# A nanobody against a Paracoccaceae DNA-binding protein, edit by edit

The surface that the binder covers is mixed in character. Its center is an exposed loop carrying a tryptophan, prolines, an arginine and greasy aliphatic side chains. Beside the loop lie the end of a helix, with a threonine and another arginine, and a helix-to-strand junction where a further arginine sits next to a tyrosine. It therefore offers nonpolar patches, positive charge and exposed backbone. The target is a DNA-binding protein from Paracoccaceae, and the sequence shown may be only one of its domains.

The binder is a nanobody, a single antibody domain that makes contact mainly through three loops, CDR1 to CDR3. Nothing here was tested at the bench: a structure prediction model supplied the poses, and its own scoring of the interface decided whether each edit helped or hurt.

Target sequence: MLLNLDEVLDHFAVQSVEGLRHDDLRKRLHVNSSTISLLLRTGIIASKRVRGPRTRYPQSRVSPQELDRFLARYLPLGLMAHALGTQAKHVAARLDKAEVWPIRLPEHCSKIYLHEEAAPIIAI

Starting binder sequence: QVQLQESGGGLVQAGGSLRLSCAASGSTSSIIYMGWYRQAPGKEREFVAGITNVGQTYYADSVKGRFTISRDNDTVYLQMNSLKPEDTAVYYCAAEDGFLSWRSTDFSYWGQGTQVTVSS

Here is the predicted structure of the unmutated complex.
Amino acid sequence: MLLNLDEVLDHFAVQSVEGLRHDDLRKRLHVNSSTISLLLRTGIIASKRVRGPRTRYPQSRVSPQELDRFLARYLPLGLMAHALGTQAKHVAARLDKAEVWPIRLPEHCSKIYLHEEAAPIIAI
Amino acid sequence: QVQLQESGGGLVQAGGSLRLSCAASGSTSSIIYMGWYRQAPGKEREFVAGITNVGQTYYADSVKGRFTISRDNDTVYLQMNSLKPEDTAVYYCAAEDGFLSWRSTDFSYWGQGTQVTVSS
């Protein structure tokens, strides 16, 4: 049974009324917290600052449309592995065999690929 | 649209230093990444150093410890110390509104290049 990315993207869009929080992004994208922080700080995933119900400090929120825009350009390794029901090492090996490499992120960040390069190889 | 203008290239003896500059103008608020690439005659263009709009830096192994990339607003600098003859190349500035793969040079914006020549 294979999930396609369109079904995954539709699922995210339906569930987000107030916008996705940092932890929501981490879980949905299957990347570590340092990676989410970098993506938000650079503006690759656009966000707005809103006050949460439990804190007086503004916190980042990401619209489902902005997440869709991100996923149109980028595919995290962990998300691809989750969608395929397999381990990240197997997906990475398949991409490596096809000479598809991740984007330039710091070494402690999760691996993310360009959508147009990875998607044809993994047939999502 | 973004325009990139490099400067600071020239001829230098081995062991010397040069500082390259790349001034970006136009719609620069969308730029996430700026980097330096180089191309020697008969070789492919290769990554040298890069910097994000939040100050994270990246270096090719061949230049680590010798080159330093920095950014001041819309101008990116490459300080090149302990230069070697193999650093001889045309150096290009590039900019993008995102990240590219480790081997990609398909940037939206490129400068015209500045020649660096290191004599032995």

Residues are numbered sequentially along each chain, not by an antibody scheme.

In the starting model, CDR3 did most of the work. Binder Glu96 and Asp97 formed salt bridges with target Arg73. Phe99 sat among target Thr42, Ile44, Ile103 and Leu105, while its backbone hydrogen-bonded to Tyr74. Leu100 and Trp102 paired through their backbones with the target loop at Arg104 and Pro102, and Ser101 and Arg103 lay against target Trp101. From CDR2, Asn53 and Val54 met the helix end at Arg41 and Thr42, and Tyr58 covered Leu105 and Pro106. Ile32 of CDR1 touched Thr42 and Ile44, and framework Phe47 rested on Arg104.

Each candidate below was built on the working design, meaning the best one found up to that point.

## Trp102Val

The first candidate replaced a large CDR3 aromatic with a small aliphatic residue. Introducing Trp102Val into the binder was predicted to decrease its affinity for the target sharply, so the starting design stood. Trp102 had laid its side chain over target Arg104 and made backbone hydrogen bonds to Pro102 and Arg104. With valine, the model no longer placed the binder with confidence. A likely reason is the loss of a broad aromatic surface over the arginine.

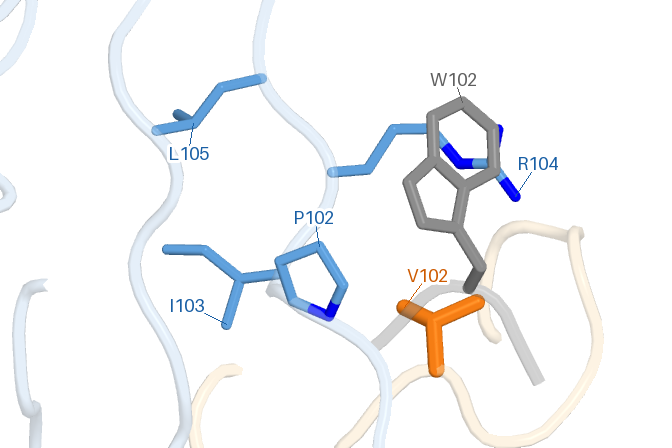
Close-up of Trp102Val near target Pro102, Ile103, Arg104 and Leu105, with the old side chain in gray, the new one in orange and the target's residues in blue. Each close-up shows one of several predicted models, with close polar atoms joined by dashes; the text counts only contacts that most of the models share.

## Tyr58Phe with Phe99Trp

This candidate removed a hydroxyl in CDR2 and enlarged an aromatic in CDR3. Relative to the working design, the pair was predicted to make the interaction with the target weaker, and it was set aside. Tyr58 had covered Leu105 and Pro106, and Phe99 had filled the greasy patch around Ile44 and Ile103. Neither contact could be read reliably in the new model. The bulkier tryptophan may have been too large for its patch, but the edits came together and the blame cannot be divided.

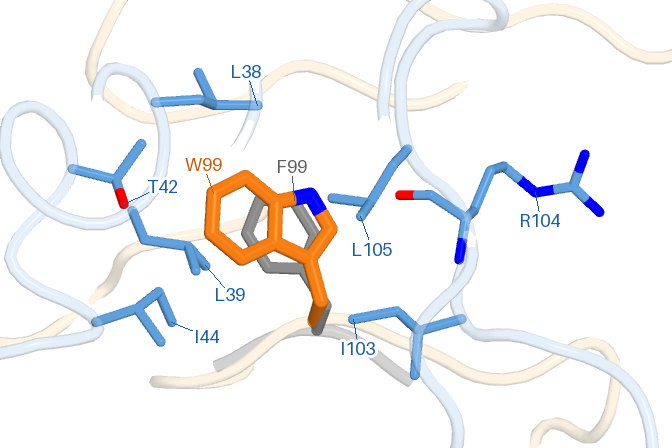
Close-up of Phe99Trp with target Leu38, Leu39, Thr42, Ile44, Ile103, Arg104 and Leu105.

## Ile32Met with Glu96Gln

Here a CDR1 aliphatic became a more flexible one, and a CDR3 acid became its neutral counterpart. One would expect this variant, compared with the working design, to bind the target much more weakly, and it was not kept. Ile32 had touched Thr42 and Ile44, and Glu96 had formed a salt bridge with target Arg73. The modelled complex lost its definition. Glutamine carries no charge to pair with the arginine, which is a plausible part of the problem, though the methionine may have contributed.

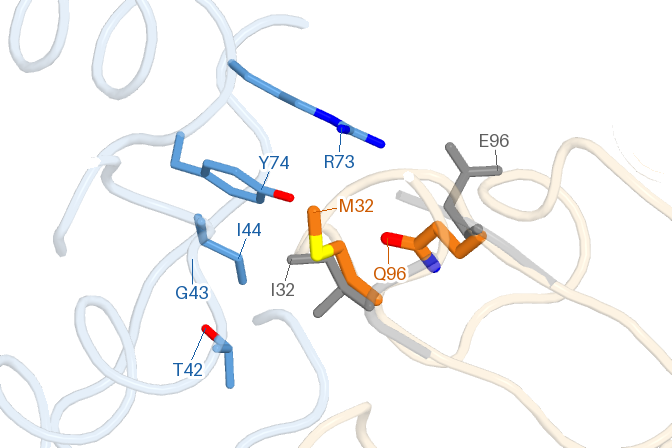
Close-up of Ile32Met and Glu96Gln, laid onto the earlier design's pose, with target Thr42, Gly43, Ile44, Arg73 and Tyr74.

## Tyr58Phe with Arg103Lys

Tyr58Phe returned, this time beside a swap of one basic residue for another at the end of the CDR3 contact region. Introducing the two edits into the binder was predicted to increase its affinity for the target by a large margin, and both were carried forward. Phe58 kept Leu105 and Pro106 and also reached Arg104. Lys103 still lay against target Trp101 but gave up the hydrogen bond that Arg103 had made to the backbone of target Glu99. A ring without a hydroxyl may suit this largely nonpolar spot better, but the gain belongs to the pair, since neither edit was tried alone.

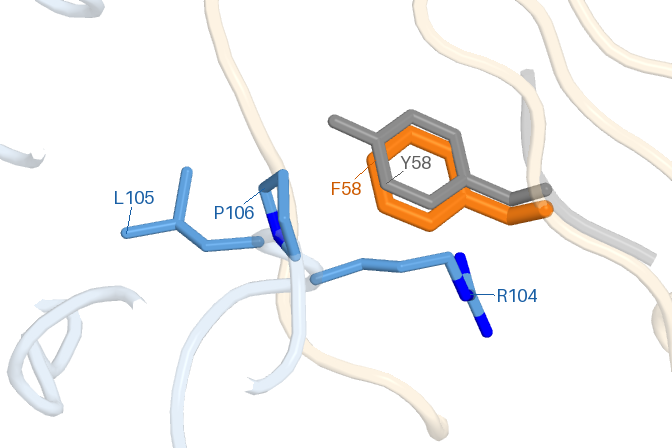
Close-up of Tyr58Phe with target Arg104, Leu105 and Pro106.

## Phe99Leu

This edit exchanged the central CDR3 aromatic for a smaller, branched aliphatic. Relative to the working design, Phe99Leu was predicted to make the interaction with the target stronger, and it was carried forward. Just before the edit, Phe99 had touched Ile103 and Leu105. Leu99 held both and added Ile44, while the backbone hydrogen bond to Tyr74 survived. Nearby, binder Trp102 also gained contact with target Pro102. The likely reason is that a compact nonpolar side chain fits well among target residues that are themselves aliphatic.

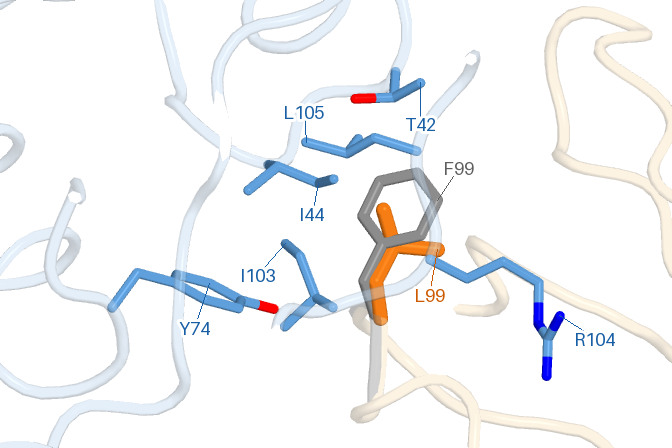
Close-up of Phe99Leu with target Thr42, Ile44, Tyr74, Ile103, Arg104 and Leu105.

## Lys103Asp

At position 103, a long basic side chain gave way to a short acidic one. One would expect the Lys103Asp variant, compared with the working design, to bind the target far more weakly, so lysine stayed. Lys103 had lain along target Trp101, and with aspartate no dependable placement emerged. Aspartate is shorter and oppositely charged, so it probably offered the tryptophan ring a much poorer partner.

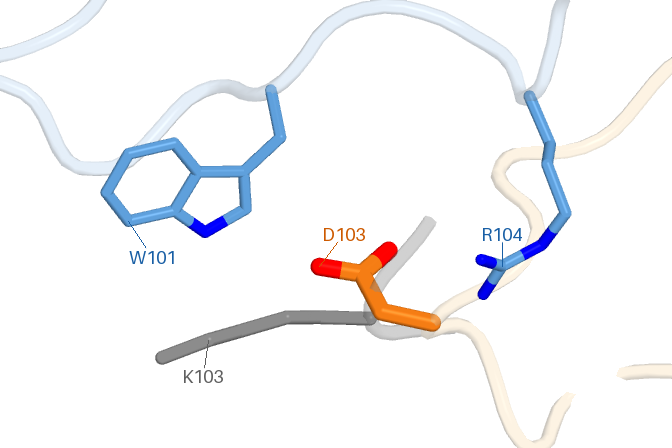
Close-up of Lys103Asp, laid onto the earlier design's pose, with target Trp101 and Arg104.

## Leu100Val

This was a modest trim of one CDR3 aliphatic to a slightly smaller one. Introducing Leu100Val into the binder was predicted to decrease its affinity for the target, and leucine was retained. The backbone pairing with target Arg104 persisted, and Val100 even touched that arginine with its side chain. The losses appeared at its neighbors: Leu99 let go of Leu105, and Trp102 let go of Trp101. The small change in size may have shifted the loop enough to cost those contacts.

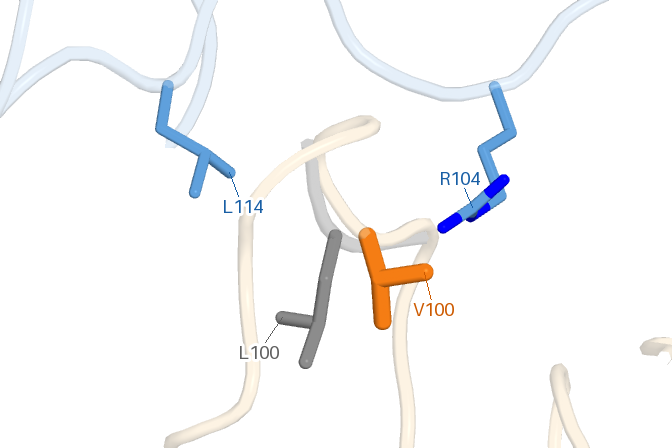
Close-up of Leu100Val with target Arg104 and Leu114.

## Gly98Ala

Gly98 sits in CDR3 between the acidic pair and Leu99, and this edit added a single methyl group. Relative to the working design, Gly98Ala was predicted to make the interaction with the target much weaker, and it was dropped. Both glycine and alanine made only marginal contact with target Arg73 and Tyr74. The one recorded loss was elsewhere, where Trp102 no longer met Pro102. That seems too little to account for so large a drop, and the contacts leave it largely unexplained.

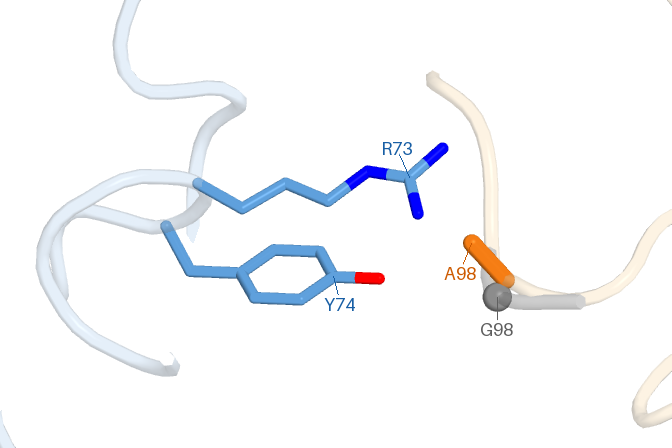
Close-up of Gly98Ala with target Arg73 and Tyr74.

## Asn53Leu

In CDR2, a polar side chain was replaced by a greasy one of similar size. One would expect the Asn53Leu variant, compared with the working design, to bind the target much more weakly, and asparagine was kept. The side chain of Asn53 had hydrogen-bonded to the backbone of target Thr42 while also resting against that residue. The leucine version gave no trustworthy arrangement. Leucine cannot make a side-chain hydrogen bond, which probably matters at this polar contact.

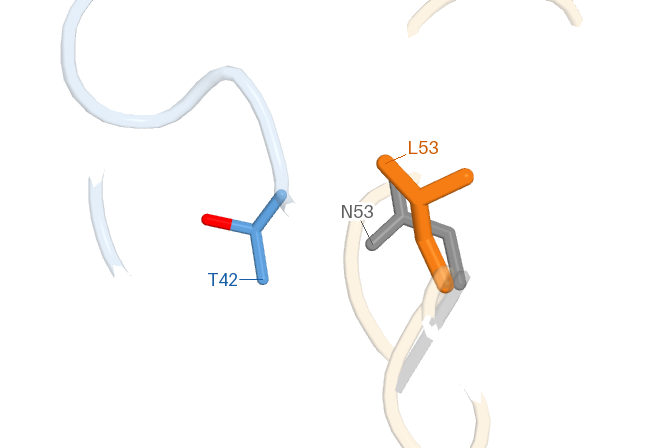
Close-up of Asn53Leu, laid onto the earlier design's pose, with target Thr42.

## Tyr33Asn with Lys103Arg

One edit turned a CDR1 aromatic into a small polar residue, and the other restored the arginine of the starting design at position 103. Introducing both into the binder was predicted to decrease its affinity for the target greatly, so neither was adopted. Tyr33 had only grazed target Arg104, whereas Lys103 had lain against Trp101. Neither contact could be traced with confidence afterward. Arginine had been accommodated at 103 in the starting design, so it is not ruled out by itself, but this candidate cannot say which edit did the harm.

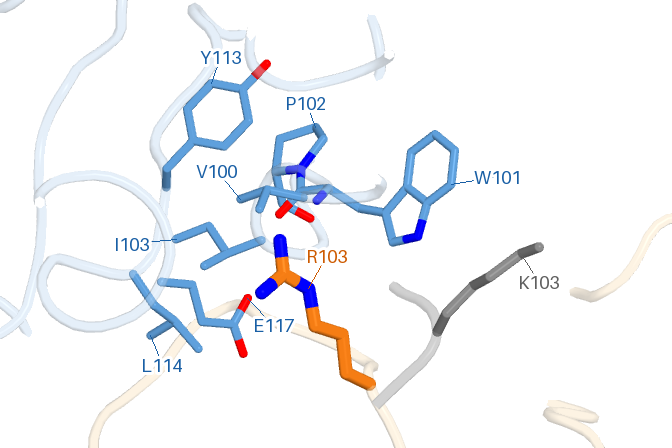
Close-up of Lys103Arg, laid onto the earlier design's pose, with target Val100, Trp101, Pro102, Ile103, Tyr113, Leu114 and Glu117.

## Leu99Gly

This edit stripped the side chain from the center of CDR3. Relative to the working design, Leu99Gly was predicted to make the interaction with the target far weaker, and leucine remained. Leu99 had filled the space beside Ile44, Ile103 and Leu105, with its backbone bonded to Tyr74. Once it was gone, the model could not settle on a binding arrangement. Glycine has no side chain to cover that nonpolar patch, which is the likely cause.

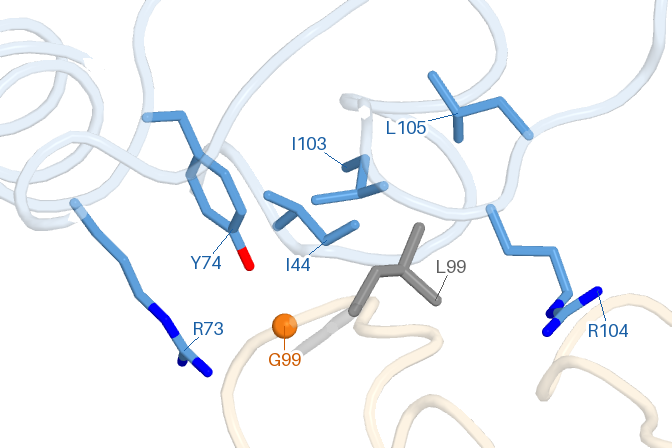
Close-up of Leu99Gly with target Ile44, Arg73, Tyr74, Ile103, Arg104 and Leu105.

## Trp102Val, on the revised background

The edit from the first candidate was repeated, now alongside Phe58, Leu99 and Lys103. One would expect this Trp102Val variant, compared with the working design, to bind the target more tightly, and it was carried forward. Val102 preserved the backbone hydrogen bonds to Pro102 and Arg104 and still touched Trp101 and Arg104. It gave up side-chain contact with Pro102, and binder Gln56 lost its touch on Leu38. The contacts show that valine was tolerated here, but not why it was favored, nor which of the earlier edits reversed the verdict.

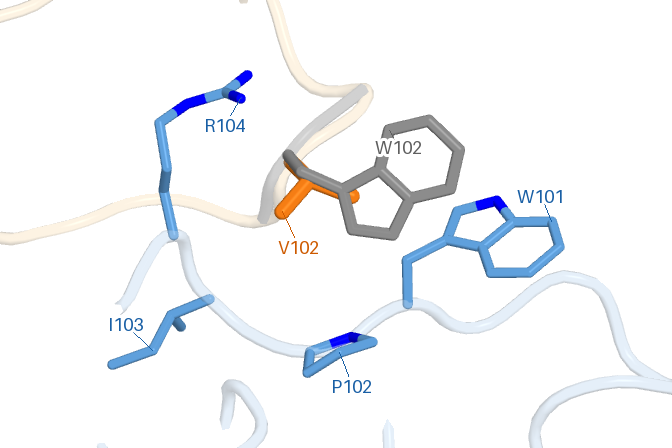
Close-up of Trp102Val with target Trp101, Pro102, Ile103 and Arg104.

## Gly98Gln

Position 98 was tested again, with a long polar side chain. Introducing Gly98Gln into the binder was predicted to decrease its affinity for the target severely, and glycine stayed. Gln98 did reach target Arg73, forming a hydrogen bond and lying against it. In the same model, however, Glu96 and Asp97 both lost their salt bridges to that arginine. Trading charged partners for a neutral one was probably a poor bargain.

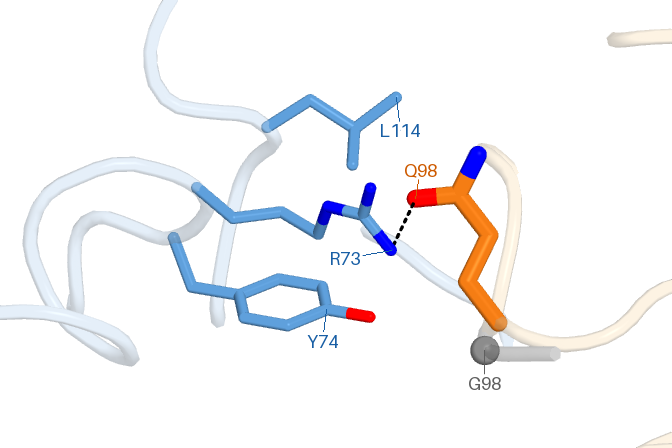
Close-up of Gly98Gln with target Arg73, Tyr74 and Leu114.

## Phe58Pro

This edit put a small, rigid ring where CDR2 had an aromatic one. Relative to the working design, Phe58Pro was predicted to make the interaction with the target much weaker, and phenylalanine was retained. Phe58 had spread over Arg104, Leu105 and Pro106, and the proline version showed no reliable replacement for those contacts. Proline lacks the broad aromatic face that both tyrosine and phenylalanine provide, which may explain the loss.

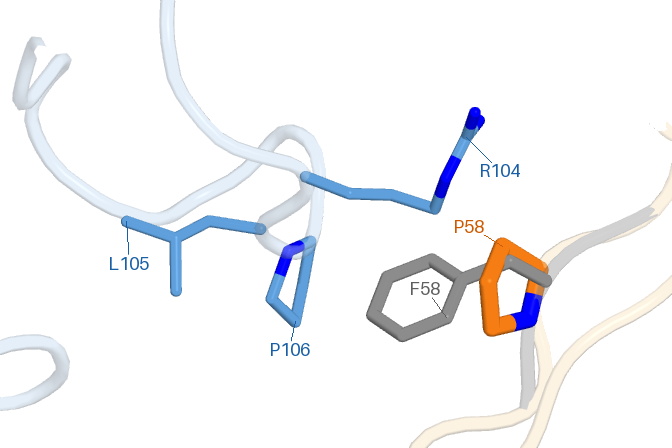
Close-up of Phe58Pro, laid onto the earlier design's pose, with target Arg104, Leu105 and Pro106.

## Val54Glu

Here a compact nonpolar residue in CDR2 became a longer, acidic one. One would expect the Val54Glu variant, compared with the working design, to bind the target far more weakly, and valine was kept. Val54 had rested on target Arg41 and Thr42. An acid near an arginine might look attractive on paper, yet the model gave no well-defined pose, so no new salt bridge can be claimed. The contacts do not reveal the reason.

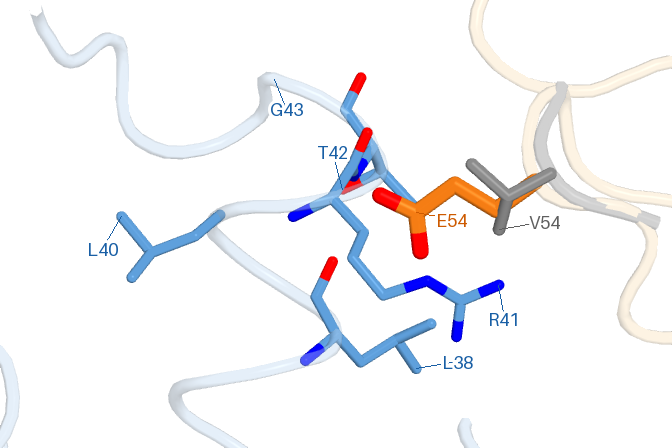
Close-up of Val54Glu, laid onto the earlier design's pose, with target Leu38, Leu40, Arg41, Thr42 and Gly43.

## Gln56Ile

This CDR2 edit swapped a polar side chain for an aliphatic one. Introducing Gln56Ile into the binder was predicted to leave its affinity for the target essentially unchanged, and the working design kept its glutamine. Gln56 had touched target Pro106. Ile56 did the same and added Leu38, a nonpolar contact that apparently brought no net benefit.

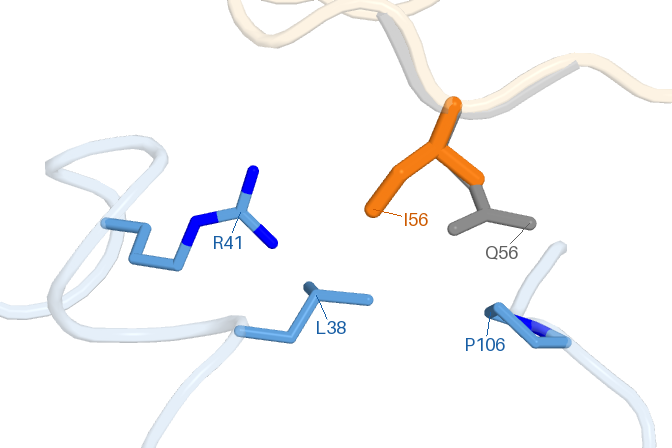
Close-up of Gln56Ile with target Leu38, Arg41 and Pro106.

## Glu96Ser

The last candidate replaced the acid at position 96 with a small, neutral residue. Relative to the working design, Glu96Ser was predicted to make the interaction with the target weaker, and glutamate remained. Glu96 had held a salt bridge with target Arg73, while Ser96 made only slight contact with it. Losing the negative charge opposite an arginine is the probable reason.

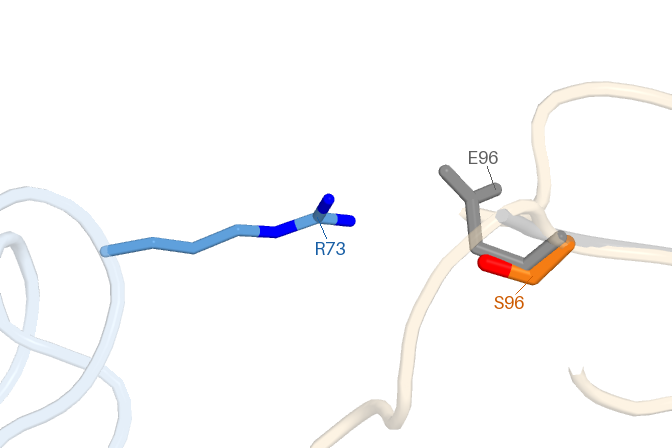
Close-up of Glu96Ser with target Arg73.

## The design that came out best

The best design overall was the one reached with the second Trp102Val candidate. It combined Tyr58Phe, Phe99Leu, Trp102Val and Arg103Lys, and it was predicted to bind much more strongly than the starting design.

Final binder sequence: QVQLQESGGGLVQAGGSLRLSCAASGSTSSIIYMGWYRQAPGKEREFVAGITNVGQTFYADSVKGRFTISRDNDTVYLQMNSLKPEDTAVYYCAAEDGLLSVKSTDFSYWGQGTQVTVSS

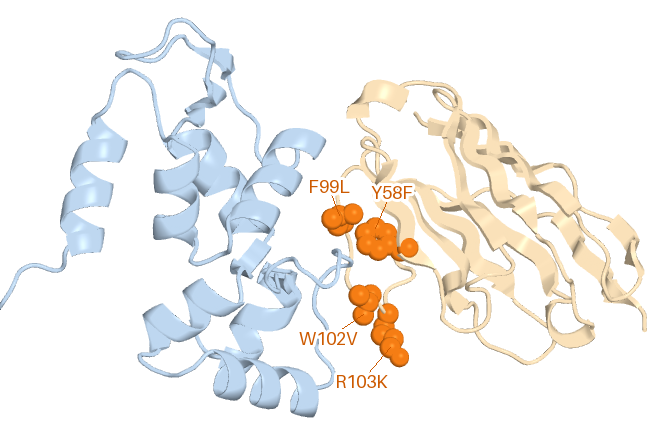
The whole final complex, with the target in pale blue, the binder in pale orange and the side chains that differ from the start as orange spheres.

## What this target wants from a binder

The predictions favored a CDR3 that presents negative charge to target Arg73. Glu96 outperformed serine there, and the failed pair containing glutamine is consistent with that. Asp97 appeared to share the job, though it was never edited. Between this acidic pair and Leu99, glycine was strongly preferred: neither a methyl group nor a longer polar side chain was tolerated at position 98.

Position 99 called for a medium-sized aliphatic side chain to fill the patch formed by Ile44, Ile103 and Leu105. Leucine beat phenylalanine, glycine failed badly, and tryptophan fared poorly in a paired test. Next to it, leucine was preferred to valine at position 100.

In CDR2, the modelled interface favored an aromatic at position 58, asparagine at 53 to hydrogen-bond with the backbone of Thr42, and a small nonpolar residue at 54. Phenylalanine at 58 looked promising, but its gain was shared with Lys103. Position 56 seemed indifferent to glutamine or isoleucine.

At position 103, lysine suited target Trp101 and aspartate did not, while arginine remained unresolved. Position 102 depended on its surroundings: valine hurt in the starting design and helped in the revised one, so edits there are worth retesting whenever the neighbors change. Positions 32 and 33 were altered only in pairs, which leaves their own preferences open.

The changes to avoid, on these predictions, were an acid at 54 or 103, any side chain at 98, and the loss of nonpolar bulk at 99 or of the aromatic ring at 58.